# Minibinder design review: a reverse transcriptase zinc-binding domain-containing protein

The target is the reverse transcriptase zinc-binding domain-containing protein from Chionoecetes opilio.

Target sequence: MQPPTREKERLTPLSTLHLDEYDMTRHHWWTHSPSRALDTAVTRLRIGHTRLNSHLHKLGMTDDPHCPWCPTYLDTPEHLLLQCPRHHSHRTALLQSLYPLLLRRPTLADLLGGSPDPGLAFKILKHTRTFLQKSGQLHRI

Starting binder: QPLSRAERRRIMLRRLARLFDPDEVADFGELFYADDDEENEPDPNNPDDFDEFVSMFRIFRALRRRAAA

The two are predicted to dock like this:
Amino acid sequence: MQPPTREKERLTPLSTLHLDEYDMTRHHWWTHSPSRALDTAVTRLRIGHTRLNSHLHKLGMTDDPHCPWCPTYLDTPEHLLLQCPRHHSHRTALLQSLYPLLLRRPTLADLLGGSPDPGLAFKILKHTRTFLQKSGQLHRI
Amino acid sequence: QPLSRAERRRIMLRRLARLFDPDEVADFGELFYADDDEENEPDPNNPDDFDEFVSMFRIFRALRRRAAA
Repeated sequence: MQPPTREKERLTPLSTLHLDEYDMTRHHWWTHSPSRALDTAVTRLRIGHTRLNSHLHKLGMTDDPHCPWCPTYLDTPEHLLLQCPRHHSHRTALLQSLYPLLLRRPTLADLLGGSPDPGLAFKILKHTRTFLQKSGQLHRI
Repeated sequence: QPLSRAERRRIMLRRLARLFDPDEVADFGELFYADDDEENEPDPNNPDDFDEFVSMFRIFRALRRRAAA
């Protein structure tokens, strides 16, 4: 009996937060509607279906699953949002924006709108969007 | 002459309220504009910024509907 794989049967707990996935996933981010790119990015990050190298490697589309700047680290949403030093200035701005809201270091779940308070979840997602936009990484999600 | 922050906010929310429920749009505006983050605010003279504004409103609405469950 093999264990279930995380990419297919065990989506992260974030996918169980019941965001309206139909509103978030009904467009193609490569069209000429850039406002829909963030909707798709949040959904893709939550379910792990991204253009980051860890996911592309699972699909057989790259030989190297690692971050382009951190060759010993897998190129994952957690690495991108919370760890990769390439984005240090933008992450510092993100953490500074979130500190008054959380009074602690944010988790990946926080950054993807995991708070049960809809106002707090929205404010954090707005700052996550700013990070993805300013870091130039939106196209990789 | 460049538009003030208050004028940009008013234009964006008025446009949004033509497409969606005005009470929901008002609640969204309170949250969207709560932070002092003017440099990242939408520009009514950039049509792509309105599309992004609509996208953020839809996220807000989805989160409110999740919380009501």

All structures and outcomes here are computed predictions that no measurement has verified.

## The interface edges and the surface around target Phe122

The first design, Glu39Phe + Ser55Ala, is predicted to bind much more weakly than the starting binder, which remains the baseline. Binder Glu39, in a loop, only grazes target Lys134, while Ser55, in helix 3, hydrogen-bonds to the backbone of target Ser35. Alanine cannot make that bond, but the variant has no reliable docking model to show which edit matters.

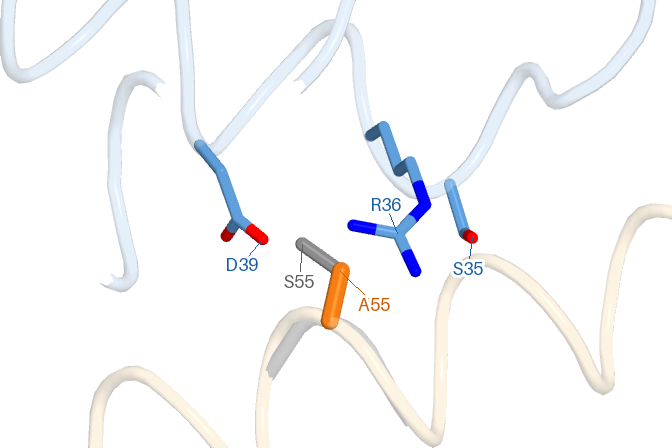
Ser55Ala overlaid on the earlier pose near target Ser35, Arg36 and Asp39, with the old side chain gray, the new one orange and target residues blue. Here and below, any dashes link polar atoms that lie close in one sampled model; the description keeps to bonds found in a majority of the models.

Leu31Phe + Asp37Lys also gives a large predicted loss. Leu31, in binder helix 2, rests against target Gly119 and Phe122, where a rigid ring may fit poorly. The loop edit puts a positive charge near target Lys126, which Asp37 just brushes. With the variant's position uncertain, both explanations are inferences.

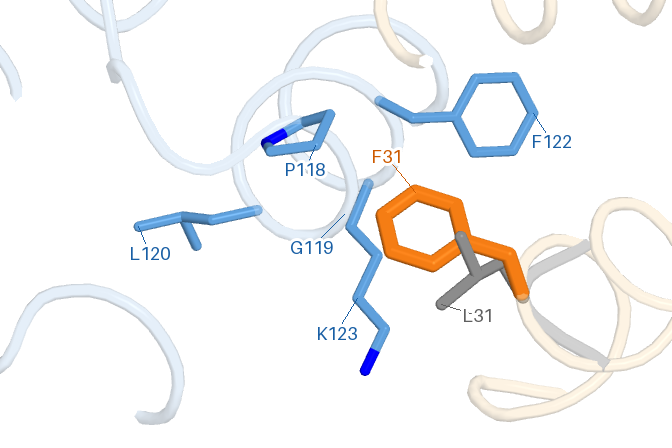
Leu31Phe overlaid on the earlier pose beside target Gly119, Phe122 and Lys123.

Phe32Tyr + Arg66Asn is predicted to strengthen binding and becomes the baseline. Binder Tyr32 keeps the ring contact with target Phe122 and Lys126 while adding a hydroxyl. In helix 3, Asn66 gives up arginine's hydrogen bonds to the backbone of target Gly113 and Ser115, but also removes a positive charge near target Arg46. That relief may help, although the binder shifts and neither edit is isolated.

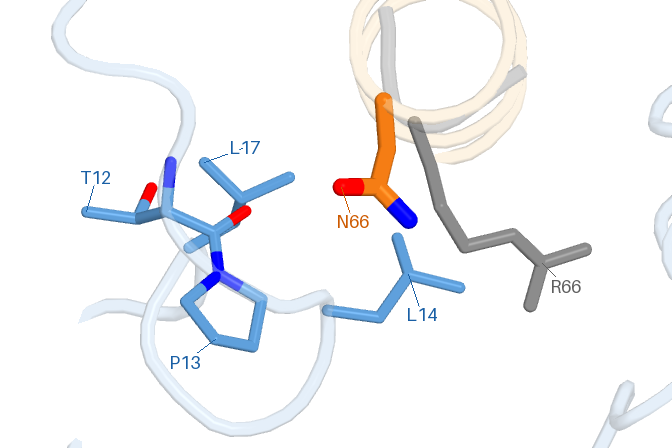
Arg66Asn near target Thr12, Pro13 and Leu14, with the old binder overlaid on the new pose.

With Glu30Arg + Phe60Trp, predicted affinity is much higher, and both edits carry forward. Binder position 30 has no lasting target contact before or after. Trp60, in helix 3, meets target Phe122 as phenylalanine did, and its larger ring plausibly covers more nonpolar surface, though it cannot take sole credit. The binder also moves, bringing its Leu19 and Phe50 against target Tyr22 and adding a hydrogen bond from its Glu52 to target Ser35.

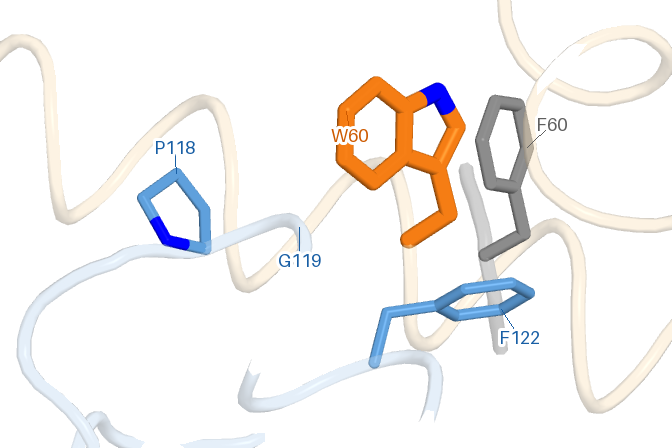
Phe60Trp beside target Pro118, Gly119 and Phe122.

## Target Phe122, Arg129 and Tyr22

Phe28Leu + Glu52Arg is predicted to weaken binding sharply, and no dependable complex emerges. Leucine removes a binder helix 2 ring from target Phe122. Binder Glu52 hydrogen-bonds to target Ser35 and forms a salt bridge with target Arg129, so arginine there would probably turn attraction into repulsion.

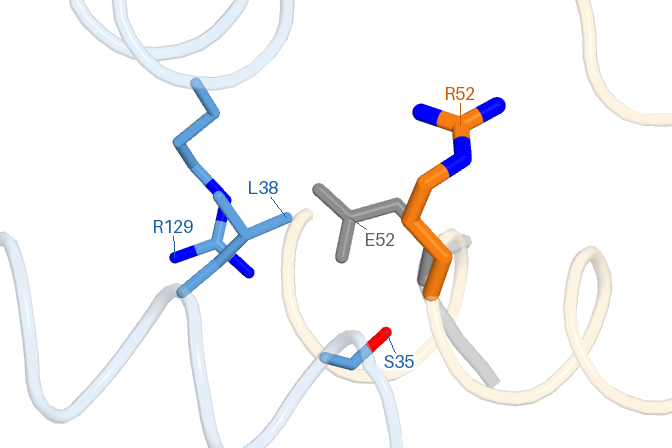
Glu52Arg overlaid on the earlier pose near target Ser35, Leu38 and Arg129.

A large predicted loss follows Phe28Arg + Phe50Met as well. Binder Phe28 lies against target Phe122 and binder Phe50 against target Tyr22, and the variant has no clear placement. Both replacements tried at position 28 remove its ring, which suggests that the ring matters, but each comes with another edit.

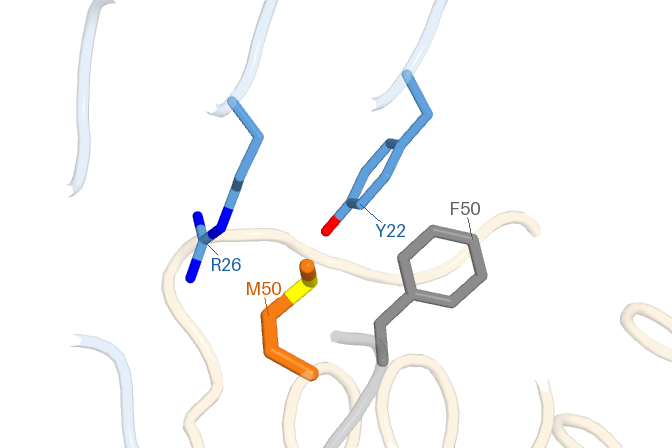
Phe50Met overlaid on the earlier pose near target Tyr22 and Arg26.

## The end of binder helix 3

Arg64His + Ala67Leu is predicted to bind far more weakly. His64 makes fuller contact with target Pro118 than arginine does, and Leu67 touches that proline as alanine did. However, the binder shifts, its Asp48 leaves target Pro34, and its Glu52 stops hydrogen-bonding to target Ser35. Extra bulk at this end of the helix may displace the other end.

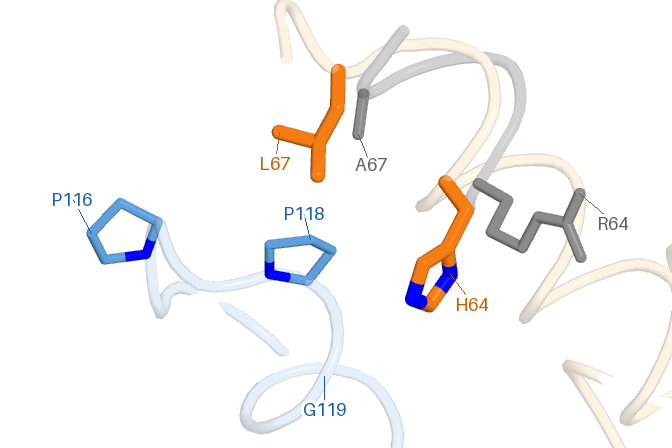
Arg64His + Ala67Leu beside target Pro116, Pro118 and Gly119.

Leu19Arg + Asn66Arg brings a predicted gain and becomes the baseline. Binder Asn66, by now touching target Thr12 and hydrogen-bonding to the backbone of target Pro13, gives way to an arginine that restores the bonds to the target's Gly113 and Ser115 backbone. Arg19, in helix 1, leaves target Tyr22, and binder Phe50 and Asp51 lose their contacts there too, so that patch looks dispensable. Position 66 has now changed in both directions within favorable pairs, so its contribution may depend on the pose or the accompanying edit.

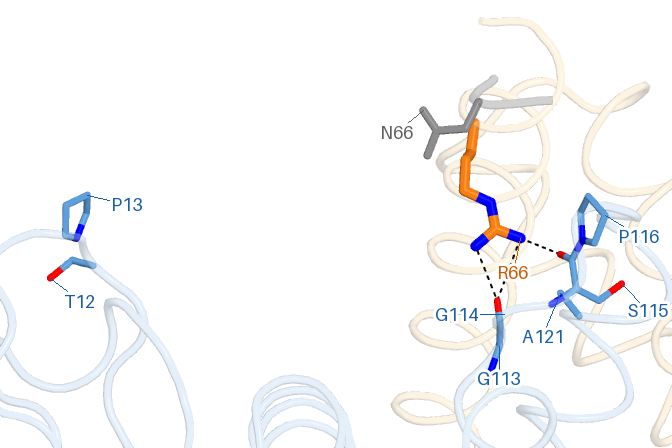
Asn66Arg near target Thr12, Pro13, Gly113 and Ser115.

## The target helix from Pro118 to Lys134

For Tyr32Asp + Arg66Met, predicted affinity is far lower, with no well-defined binding mode. Aspartate might seem suited to target Lys126, but it removes the binder ring that lies against both this lysine and target Phe122. Methionine's side chain cannot donate the hydrogen bonds that binder Arg66 makes to the target backbone. Either could contribute.

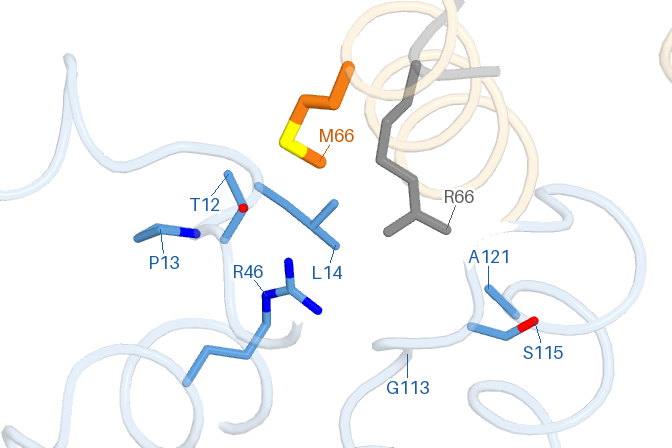
Arg66Met near target Arg46, Gly113 and Ser115.

Trp60Val + Leu63Ile is predicted to weaken binding greatly. In the baseline, both binder residues cover target Pro118 and Phe122, and Leu63 also reaches target Ala121. The replacements stay nonpolar, but valine is much smaller, and both branch close to the backbone, which suits a helix less well. The variant cannot be placed reliably, so poorer fit is only a plausible cause.

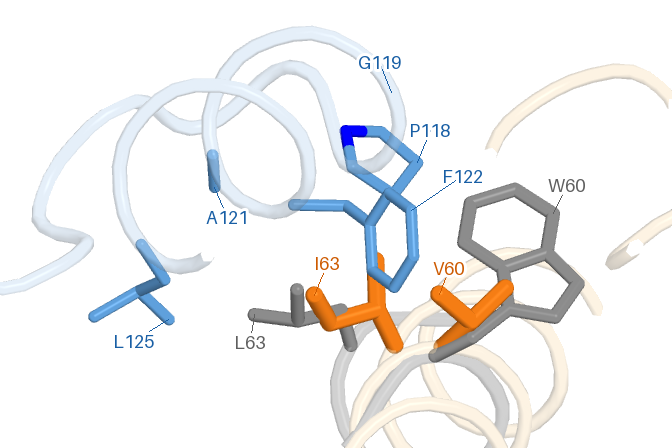
Trp60Val + Leu63Ile overlaid on the earlier pose beside target Pro118, Ala121 and Phe122.

Glu52Gln + Met56Lys produces a large predicted loss and an unresolved complex. Glutamine can still hydrogen-bond but lacks the charge for a salt bridge with target Arg129. Binder Met56 nestles among target Phe122, Lys126 and Arg129, where lysine would add a positive charge to already basic surroundings. Both edits probably worsen the charge match.

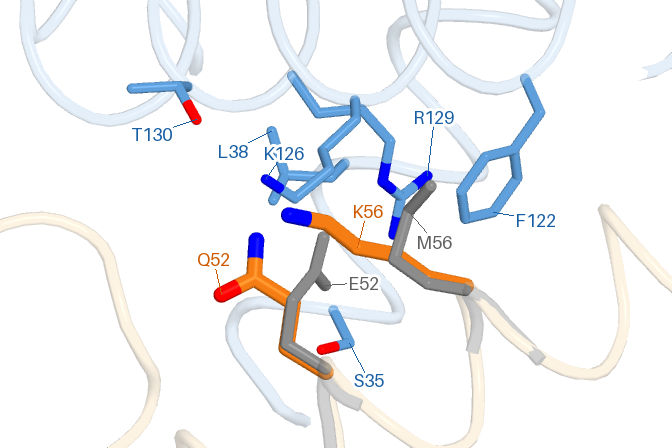
Glu52Gln + Met56Lys overlaid on the earlier pose near target Ser35, Phe122, Lys126 and Arg129.

Leu31Glu + Leu63Ser is predicted to bind much more weakly. Binder Leu31 spans target Gly119, Phe122 and Lys123, whereas glutamate retains only Phe122. Ser63 keeps target Pro118 but falls short of Ala121 and Phe122. The binder shifts and its Asp49 gains a salt bridge to target Arg129, which apparently does not offset the lost nonpolar coverage.

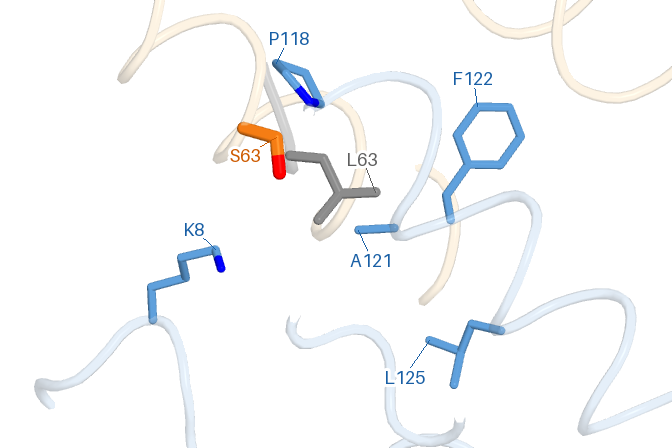
Leu63Ser beside target Pro118, Ala121 and Phe122.

## The two ends of binder helix 3

Predicted affinity is much lower for Asp48Thr + Arg66Phe. Binder Thr48 loses aspartate's contact with target Pro34, and Phe66 settles on target Leu11 and Thr12 instead of hydrogen-bonding to the loop at Gly113 and Ser115. The shifted binder gains salt bridges to target Lys126 and Lys134 but loses the hydrogen bonds between its Glu52 and target Ser35. Helix 3 thus appears less well held at both ends.

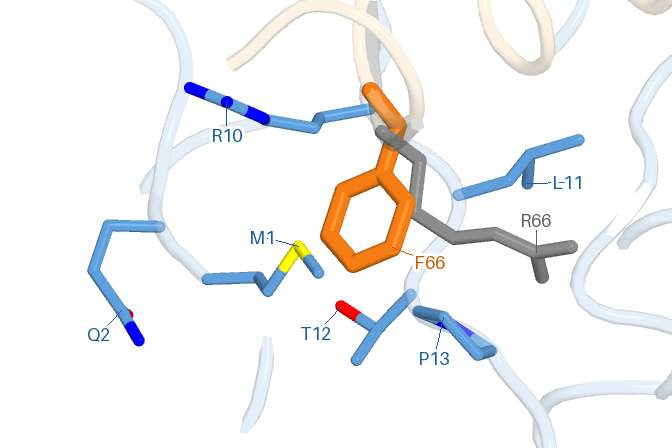
Arg66Phe near target Leu11, Thr12 and Pro13, with the old binder overlaid on the new pose.

## Around target Phe122 and the binder's long loop

Tyr32His + Trp60Gln leads to a large predicted loss, without a trustworthy docked structure. Both binder positions normally present large rings to target Phe122. Histidine is smaller and more polar than tyrosine, and glutamine has no ring, so the pair probably covers this surface less well.

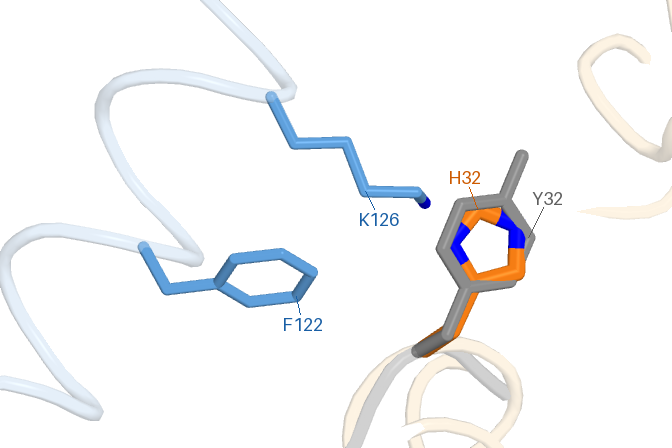
Tyr32His overlaid on the earlier pose beside target Phe122 and Lys126.

Asn40Gln + Met56Val is predicted to weaken binding substantially. The longer amide at binder loop position 40 loses its hydrogen bond to target Lys134. Val56 still touches target Phe122 but lacks methionine's reach to Lys126 and Arg129. As the binder moves, its Trp60 also leaves target Pro118. Side-chain length may matter even when the chemistry is similar.

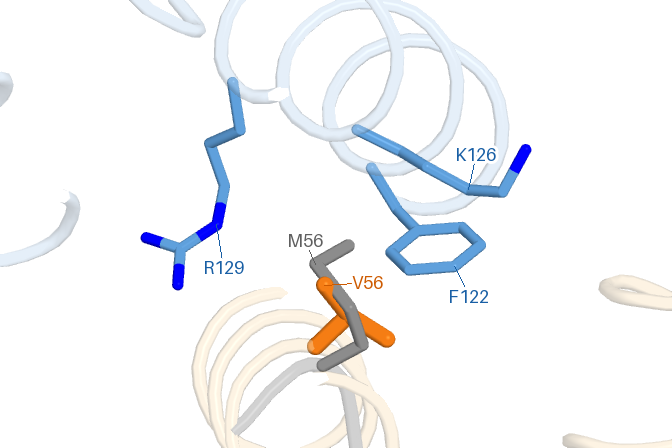
Met56Val beside target Phe122, Lys126 and Arg129.

With Leu31Asn + Asp35Leu, the binder is predicted to bind far more weakly. Asn31 only skims target Phe122 and gives up leucine's contacts with Gly119 and Lys123. Binder Leu35 trades a hydrogen bond to target His127 for contact with Lys123 and Lys126. The pose changes, and the links to target Pro34 and Lys134 disappear. Moving nonpolar character from helix 2 into the loop seems a poor exchange.

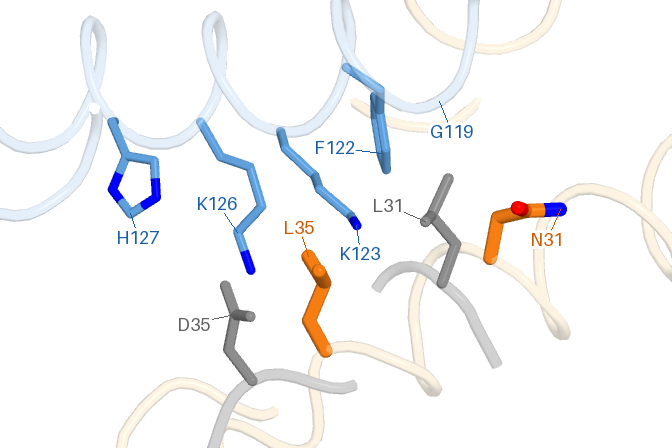
Leu31Asn + Asp35Leu near target Gly119, Phe122, Lys123, Lys126 and His127.

## Target Pro34, Pro118 and their surroundings

Asp48Trp + Leu63Trp gives a large predicted loss. Binder Asp48 sits against target Pro34, and binder Leu63 fits among target Pro118, Ala121 and Phe122. Tryptophan could crowd either site, though the variant's placement is too uncertain to tell. Alongside the isoleucine and serine designs, this suggests that position 63 needs leucine's shape as well as its nonpolar character.

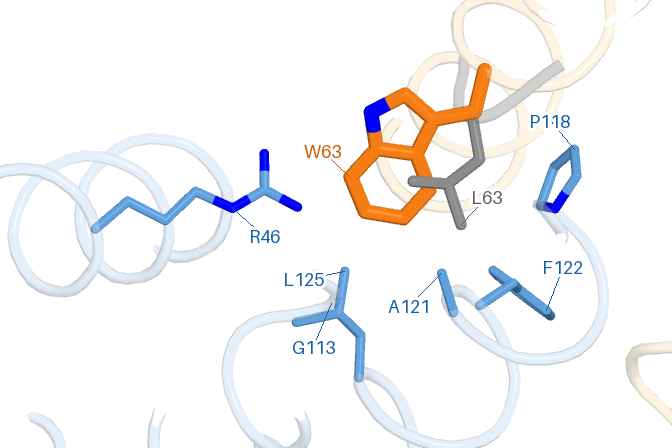
Leu63Trp overlaid on the earlier pose near target Pro118, Ala121, Phe122 and Leu125.

Arg66Ala + Ala67Ser is predicted to bind more weakly, by a smaller margin than the other losses. Binder Ala66 forfeits the hydrogen bonds to the target's Gly113 and Ser115 backbone, while Ser67 keeps alanine's contact with target Pro118. Binder Trp60 loses that proline, and binder Asp35 gains a salt bridge to target Lys123. These small side chains may loosen the helix end while sparing most of the interface.

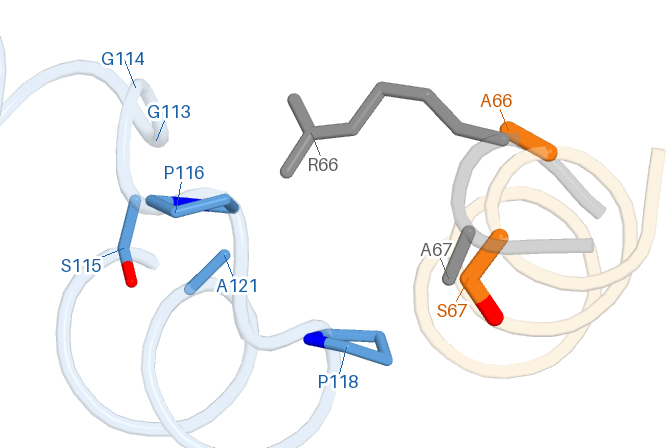
Arg66Ala + Ala67Ser near target Gly113, Ser115 and Pro118.

Tyr32Phe + Trp60Phe, which restores both starting rings, has a much lower predicted affinity. Binder Phe32 keeps target Phe122 and Lys126 and adds a backbone hydrogen bond to the lysine. Phe60 retains target Phe122 but misses Pro118, and binder Glu52 loses its hydrogen bonds to target Ser35. This supports tyrosine and tryptophan as a pair and hints at the value of tryptophan's reach, without separating the two.

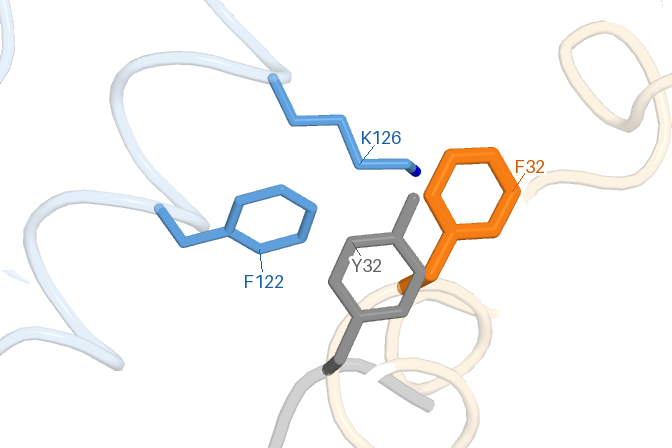
Tyr32Phe beside target Phe122 and Lys126.

## What the target wants from a binder

The best design carries Leu19Arg + Glu30Arg + Phe32Tyr + Phe60Trp, with position 66 back at arginine. It is predicted to bind much more tightly than the starting binder, and its interface is modelled with confidence.

Final binder: QPLSRAERRRIMLRRLARRFDPDEVADFGRLYYADDDEENEPDPNNPDDFDEFVSMFRIWRALRRRAAA

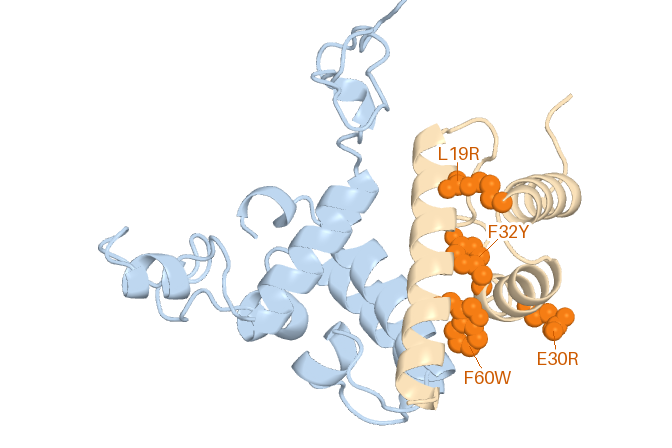
The final complex, with the target pale blue, the binder pale orange and side chains that differ from the start as orange spheres.

Because every design pairs edits, individual preferences remain inferences. The predictions favor a close-fitting, largely nonpolar surface around target Phe122. On the binder, this means aromatic Phe28 and Tyr32, leucines at 31 and 63, a long uncharged Met56, and a broad Trp60 that also reaches target Pro118. Small Ala67 sits against the same proline, and binder Ile59 lies along target Arg129.

Around that center, the predictions favor keeping the polar contacts. Acidic binder Glu52 links target Ser35 and Arg129, with binder Asp48 nearby on target Pro34. The binder loop's Asp35 and Asn40 hydrogen-bond to target His127 and Lys134. Binder Arg66 donates hydrogen bonds to the backbone of target Gly113 and Ser115, although asparagine also appears there in favorable designs. Binder Arg19 and Arg30 have no persistent target contact, so their contribution is unexplained.

The predictions argue against shrinking the residues around target Phe122 or making them strongly polar, adding bulk at binder positions 31, 63 or 67, and placing positive charge opposite target Lys126 and Arg129. New salt bridges at the edges do not appear to compensate for a disturbed center or for lost hydrogen bonds to target Ser35.